The target was pyrroloquinoline quinone biosynthesis protein D from Rhodospirillales.

Target sequence: MARSAVSDTSQPRLADHVKLRFDAIRKRWVVMAPERMLLPDEVAVDVLKCCDGATPLATIIDRLATDYQAPVEVVGPDVVALLQDLCERGFVTT

Starting minibinder sequence: GNKPKFKTVEEMVAYFVEVRGISEETVRRNVRTALGFYGIKPDDVSDDAFDFLREYIEDVLIN

Predicted complex (target, then binder):
Amino acid sequence: MARSAVSDTSQPRLADHVKLRFDAIRKRWVVMAPERMLLPDEVAVDVLKCCDGATPLATIIDRLATDYQAPVEVVGPDVVALLQDLCERGFVTT
Amino acid sequence: GNKPKFKTVEEMVAYFVEVRGISEETVRRNVRTALGFYGIKPDDVSDDAFDFLREYIEDVLIN
Repeated sequence: MARSAVSDTSQPRLADHVKLRFDAIRKRWVVMAPERMLLPDEVAVDVLKCCDGATPLATIIDRLATDYQAPVEVVGPDVVALLQDLCERGFVTT
Repeated sequence: GNKPKFKTVEEMVAYFVEVRGISEETVRRNVRTALGFYGIKPDDVSDDAFDFLREYIEDVLIN
């Protein structure tokens, strides 16, 4: 089954039964899913915290570019690639 | 709250199977996933690790 490509108007969210949790044992964020766990890097955590199902991807990218003091043309492709990968792996839905 | 405390993996599996109604196979696969992810041996699980495992199972299989 093909998954939809992410676009500027996509409103990404964590897929059902997927949670972003802070692991007090290891002092780091973890993406938790049935039979799967993922250690997101700092950028992935920042992106996933914006994935509330109501914020357009374009807005997420603008926020992160501002926070990182970096151009949207640098931040945007990285955020899109991350979200496309997480969608393909079933961690994120749009 | 009234969170159950476990001293062994078998106690935790029994709780989720008997009290929460999740299949034994599913509970064991997810326990194995979490223990393997952190490199924790099943006979050497700390109290804090049991708390994490309980929360993981709750989050991904029930909530």

Every structure and binding outcome here was predicted by computation, and none was measured.

The first variant, p.Tyr38Phe, removed the hydroxyl from a tyrosine on binder helix 2 that hydrogen-bonded to target Asp23 and lay against Arg26. It showed poorer predicted binding than its parent, the starting design. The phenylalanine still touched target Arg26 and reached Met37, but the bond to Asp23 was gone and nearby packing shifted. The hydroxyl probably helped to hold this part of the helix in place.

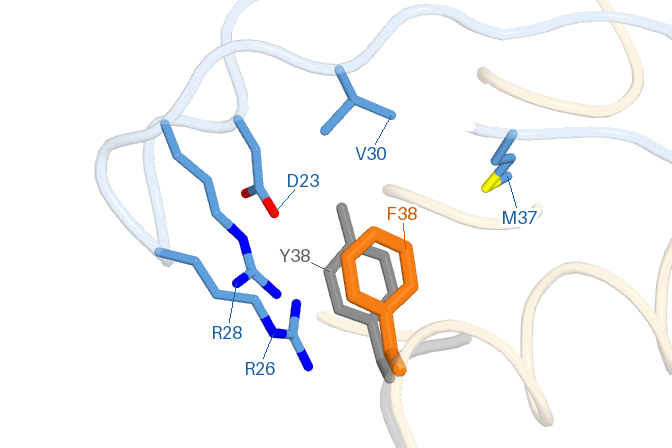
The p.Tyr38Phe site, with the old side chain in gray, the new one in orange and target residues, including Asp23, Arg26 and Met37, in blue. Each close-up shows one of several predicted models, with close polar atoms joined by dashes; the description keeps to bonds found in a majority of the models.

Next door, binder Phe37 rested on target Val30, Met37 and Leu39. Applied to the parent, p.Phe37Lys yielded a far looser binder in the prediction. No reliable bound arrangement emerged, plausibly because these nonpolar side chains offered nothing to offset the cost of burying a charge.

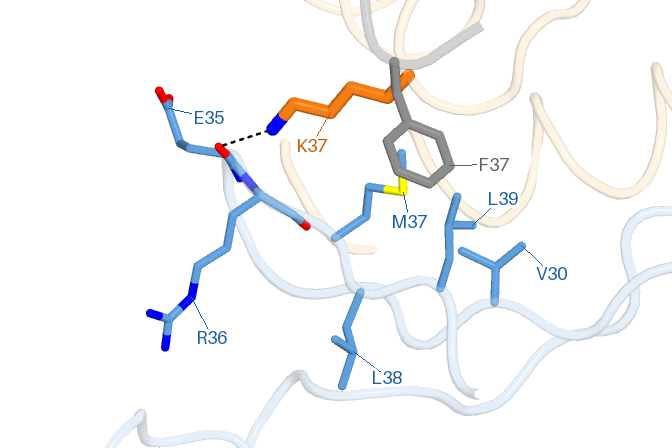
The p.Phe37Lys site with target Val30, Met37 and Leu39.

The mutation p.Asp59Glu lengthened an acidic side chain on helix 3. The aspartate formed a salt bridge with target Arg21, and both touched target Lys19 and bonded to it through the backbone. On this prediction, the change made binding stronger, and the variant became the parent. Glutamate kept the salt bridge and backbone bond but no longer packed against Lys19. Its extra reach may have allowed better charge pairing.

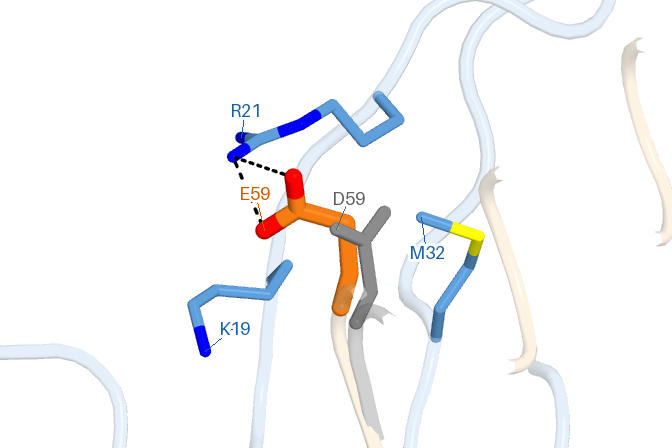
The p.Asp59Glu site with target Lys19, Arg21 and Met32.

On helix 1, p.Met12Ile replaced a residue that had no lasting contact with the target. When this variant was assessed, its computed binding was weaker than the parent's. Isoleucine made no such contact either, so the interface offered no explanation.

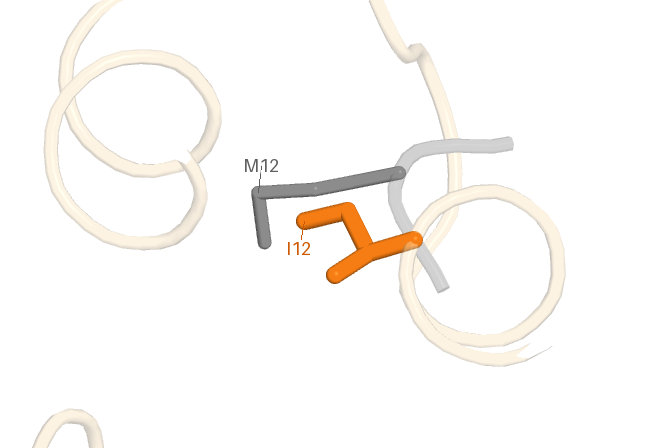
The p.Met12Ile site, with no target residue near enough to draw.

Binder Ile40, in a loop, also lacked a steady partner on the target. The p.Ile40Asn variant was predicted to lose affinity. Asparagine found no partner, so any effect was probably indirect, perhaps through a loss of hydrophobic packing within the binder.

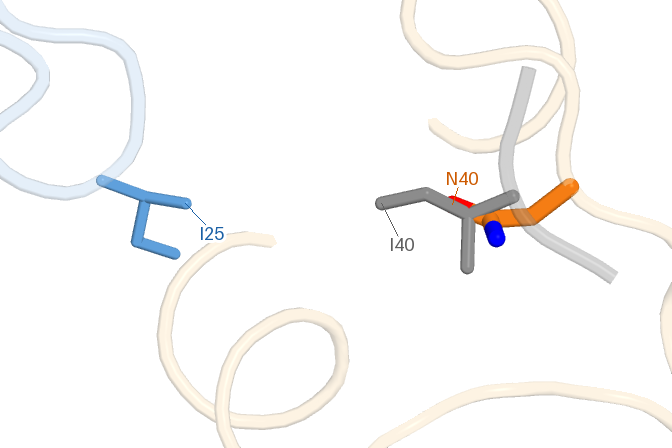
The p.Ile40Asn site with target Ile25.

The variant p.Glu55Trp/p.Tyr56Phe/p.Asn63Arg altered helix 3 and the binder's tail. Glu55 formed a salt bridge with target Arg21, and Asn63 grazed target Lys19. Tyr56 lay on target Met32 and Met37 while hydrogen-bonding to the backbone of Ala33 and Glu35. The model suggested that the combination left affinity far lower. Trp55 lay against target Arg21, Asp23 and Met32, Phe56 kept the methionine contacts, Arg63 still grazed Lys19, and binder Leu61 reached target Pro34. The added packing apparently could not replace the lost polar bonds, though no single mutation could be blamed.

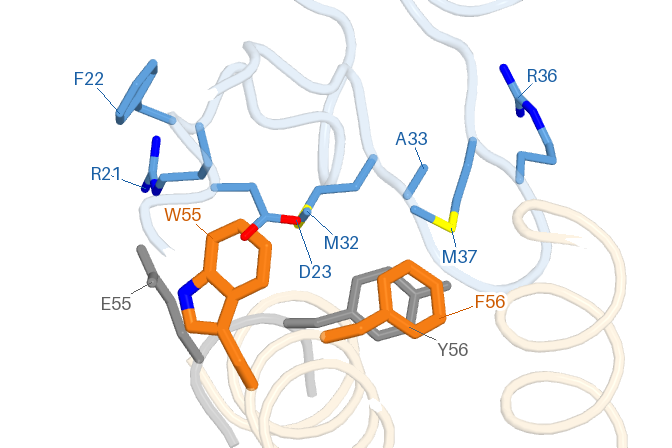
The p.Glu55Trp/p.Tyr56Phe sites with target Arg21, Asp23, Met32, Ala33 and Met37.

The mutation p.Arg29Glu reversed the charge of a helix 2 residue that lay against target Glu35 and formed a salt bridge with it. This variant showed much poorer predicted binding. Glu29 still touched Glu35, but the bridge vanished, as did the backbone bond from binder Glu59 to target Lys19. Replacing attraction with repulsion was the likely cause.

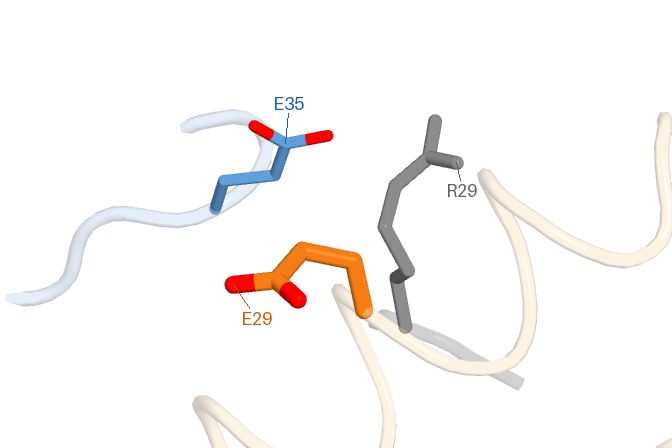
The p.Arg29Glu site with target Glu35.

Further along helix 2, Ala34 only brushed target Met37. Introducing p.Ala34Val yielded a binder predicted to be about equivalent to the parent, which was retained. Valine settled against Met37, while binder Glu59 lost its backbone bond to target Lys19. The changes may have cancelled, or both may have mattered little.

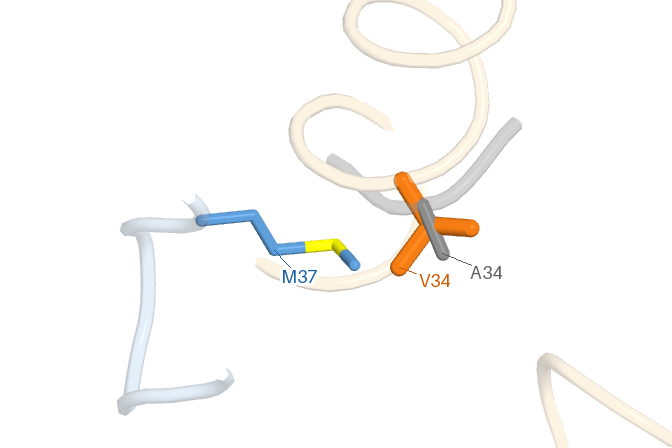
The p.Ala34Val site with target Met37.

The mutation p.Ser23Asp put a charge on a binder loop residue with no persistent target contact. On this prediction, it made binding essentially no different, and it was not kept. The aspartate also stayed out of the interface, which probably explained the tolerance.

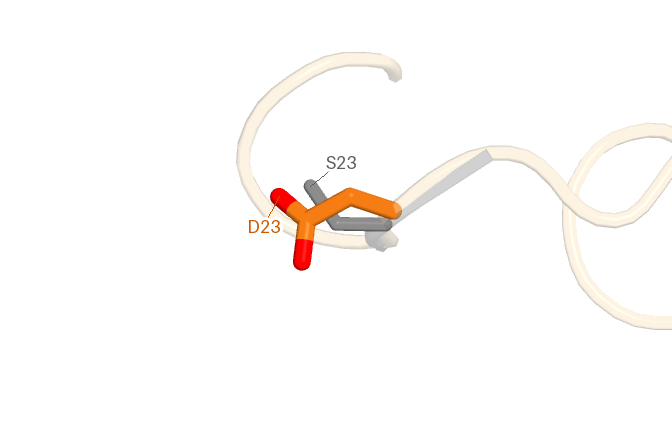
The p.Ser23Asp site, with no target residue near enough to draw.

The variant p.Tyr38Arg/p.Tyr56Glu/p.Val60Leu changed helices 2 and 3 together. Tyr38 met target Asp23 and Arg26, Tyr56 engaged the target's Met32, Met37 and nearby backbone, and Val60 sat against target Met32, Ala33 and Pro34. Its binding, as computed, was far weaker than the parent's, and it could not be placed on the target with confidence. Trading aromatic rings for charges plausibly disrupted the packing, but the individual effects could not be separated.

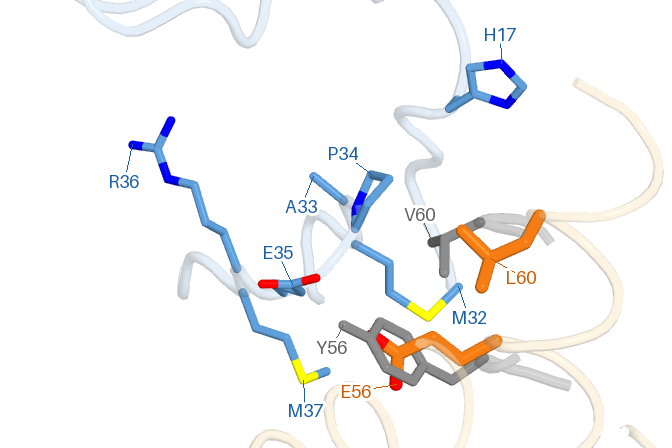
The p.Tyr56Glu/p.Val60Leu sites, with the variant overlaid on the parent's pose, beside target Met32, Ala33, Pro34 and Met37.

The mutation p.Phe37Lys was then repeated on the parent carrying Glu59, again replacing the ring that covered target Val30, Met37 and Leu39. The variant was predicted to lose a great deal of affinity. Once more no dependable complex emerged, suggesting that Glu59 could not make up for a charge on this hydrophobic patch.

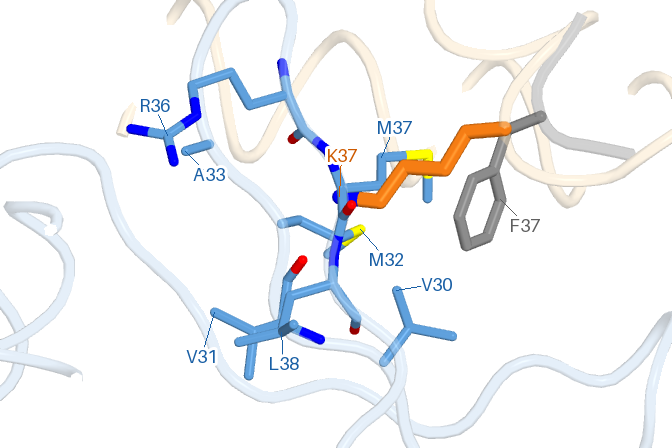
The p.Phe37Lys variant overlaid on the parent's pose, beside target Val30, Met32 and Met37.

In p.Met12Ile/p.Ala49Asp/p.Glu59Asp, neither Met12 on helix 1 nor Ala49 on helix 3 had a steady target contact, whereas Glu59 bonded to target Lys19 and Arg21. The model suggested that affinity stayed about where it was, and the parent stood. Asp49 gained a salt bridge to target Arg26, and Asp59 kept the bridge to Arg21 without the backbone bond to Lys19. Since Ile12 and Asp59 had each been less favorable in single comparisons, the new bridge may have compensated for them.

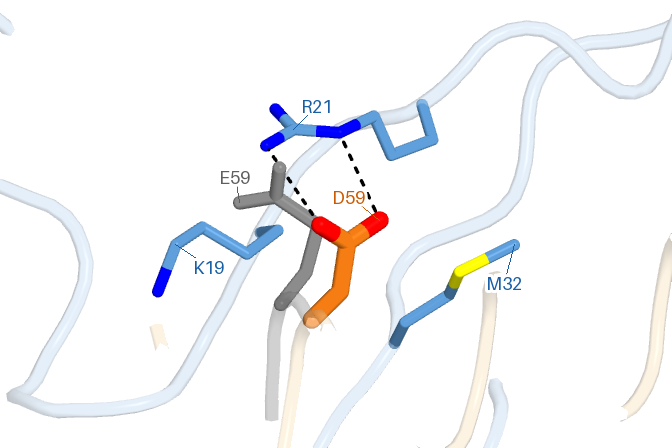
The p.Glu59Asp site with target Lys19, Arg21 and Met32.

On helix 2, Asn30 touched target Glu35 and hydrogen-bonded to its backbone. The p.Asn30Thr variant showed far poorer predicted binding, with no trustworthy bound structure. Threonine is also polar, but its shorter, branched side chain probably could not reproduce that bond.

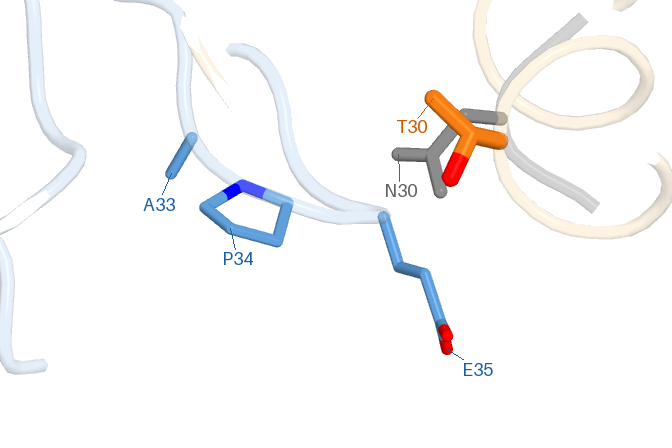
The p.Asn30Thr site with target Ala33, Pro34 and Glu35.

Val60 on helix 3 nestled against target Met32, Ala33 and Pro34. Applied alone, p.Val60Met yielded a much looser binder in the model. Methionine touched the same residues, and binder Glu59 lost its backbone bond to target Lys19. That bond had disappeared in other variants without a net penalty, so the contacts did not explain so large a drop. The longer side chain may have fitted poorly.

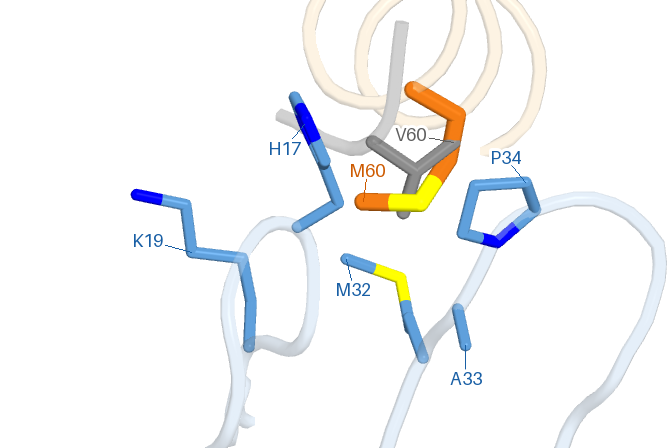
The p.Val60Met site with target Lys19, Met32, Ala33 and Pro34.

The variant p.Phe37Val/p.Ala49Met/p.Glu55Asp shrank the helix 2 residue lying on target Val30, Met37 and Leu39. On helix 3, it enlarged Ala49, which had no steady partner, and shortened Glu55, which paired with target Arg21. On this prediction, the set made binding stronger, and all three mutations passed into the new parent.

Val37 kept target Met37 and Leu39, Met49 skimmed target Arg26, and Asp55 had no lasting contact. Elsewhere, binder Ala34 now met target Met37, binder Tyr38 reached target Leu39, and binder Asp48 formed a salt bridge with target Arg26. The helices may have settled into a better fit, although the credit belonged to the set as a whole.

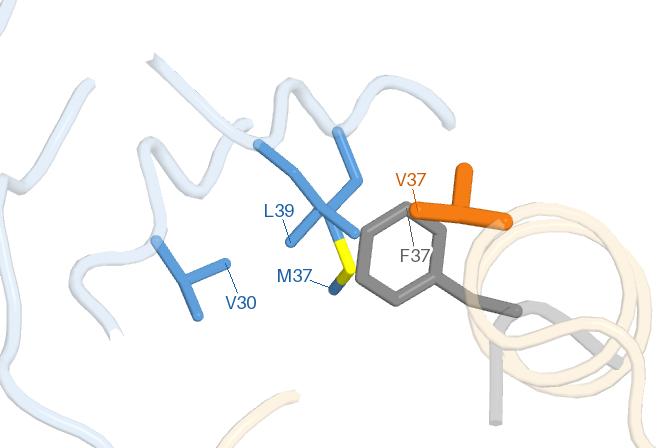
The p.Phe37Val site with target Val30, Met37 and Leu39.

In this parent, Glu59 on helix 3 held a salt bridge to target Arg21, and p.Glu59Phe replaced it with an aromatic ring. The variant's predicted binding was weaker than the parent's. Phenylalanine lay against target Lys19 and Arg21 but could form no salt bridge, suggesting that this basic patch preferred an opposite charge to added bulk.

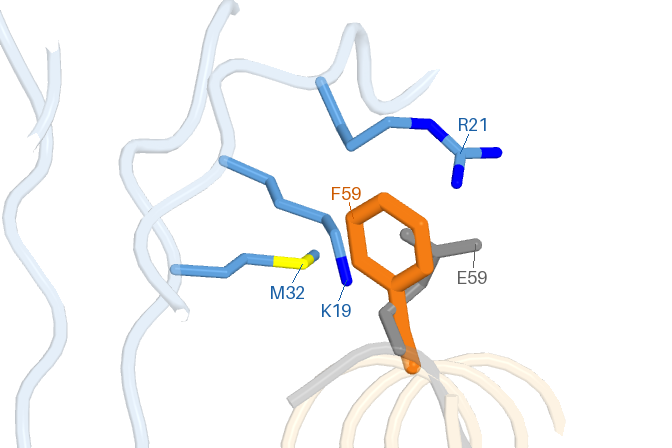
The p.Glu59Phe site with target Lys19, Arg21 and Met32.

Near the end of helix 3, Leu61 leaned on target Pro34. The p.Leu61Tyr variant was predicted to gain affinity and was kept. Tyrosine had the same partner, so the benefit may have come from the favorable way aromatic rings stack on proline.

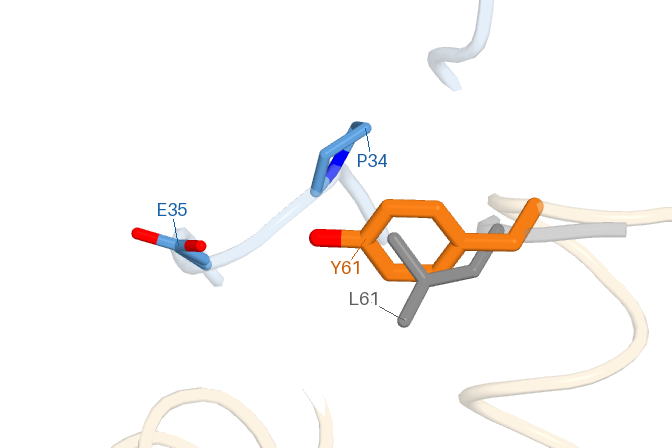
The p.Leu61Tyr site with target Pro34 and Glu35.

The best design overall was therefore p.Phe37Val/p.Ala49Met/p.Glu55Asp/p.Asp59Glu/p.Leu61Tyr. Its interface was modelled with confidence, and its predicted binding was far stronger than that of the starting design.

Final sequence: GNKPKFKTVEEMVAYFVEVRGISEETVRRNVRTALGVYGIKPDDVSDDMFDFLRDYIEEVYIN

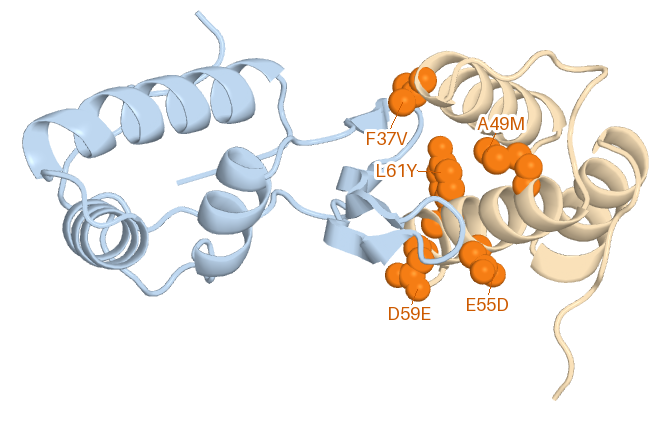
The whole final complex, with the target in pale blue, the binder in pale orange and side chains that differ from the start as orange spheres.

The predictions favored a binder whose helices 2 and 3 covered the target's nonpolar surface around Met32, Pro34, Met37 and Leu39. Binder position 37 suited a hydrophobic residue, either phenylalanine or, with accompanying mutations, valine. Position 60 preferred compact valine to methionine, and position 61 preferred tyrosine to leucine. Binder Phe52 and Tyr56 covered the target methionines, though the former was never varied and the latter only in combinations.

Around that surface, the predictions favored matched polar groups on the binder: Arg29 for the charge of target Glu35, Asn30 and the Tyr56 hydroxyl for the backbone there, Tyr38 for target Asp23, and an acid at position 59, preferably glutamate, for target Lys19 and Arg21. An acid near target Arg26 may also have helped. The changes to avoid were a charge on the hydrophobic patch, an acid facing target Glu35, and the loss of the side-chain hydrogen bonds at binder positions 30 and 38. Even outside the interface, replacing binder Met12 or Ile40 alone carried a predicted cost.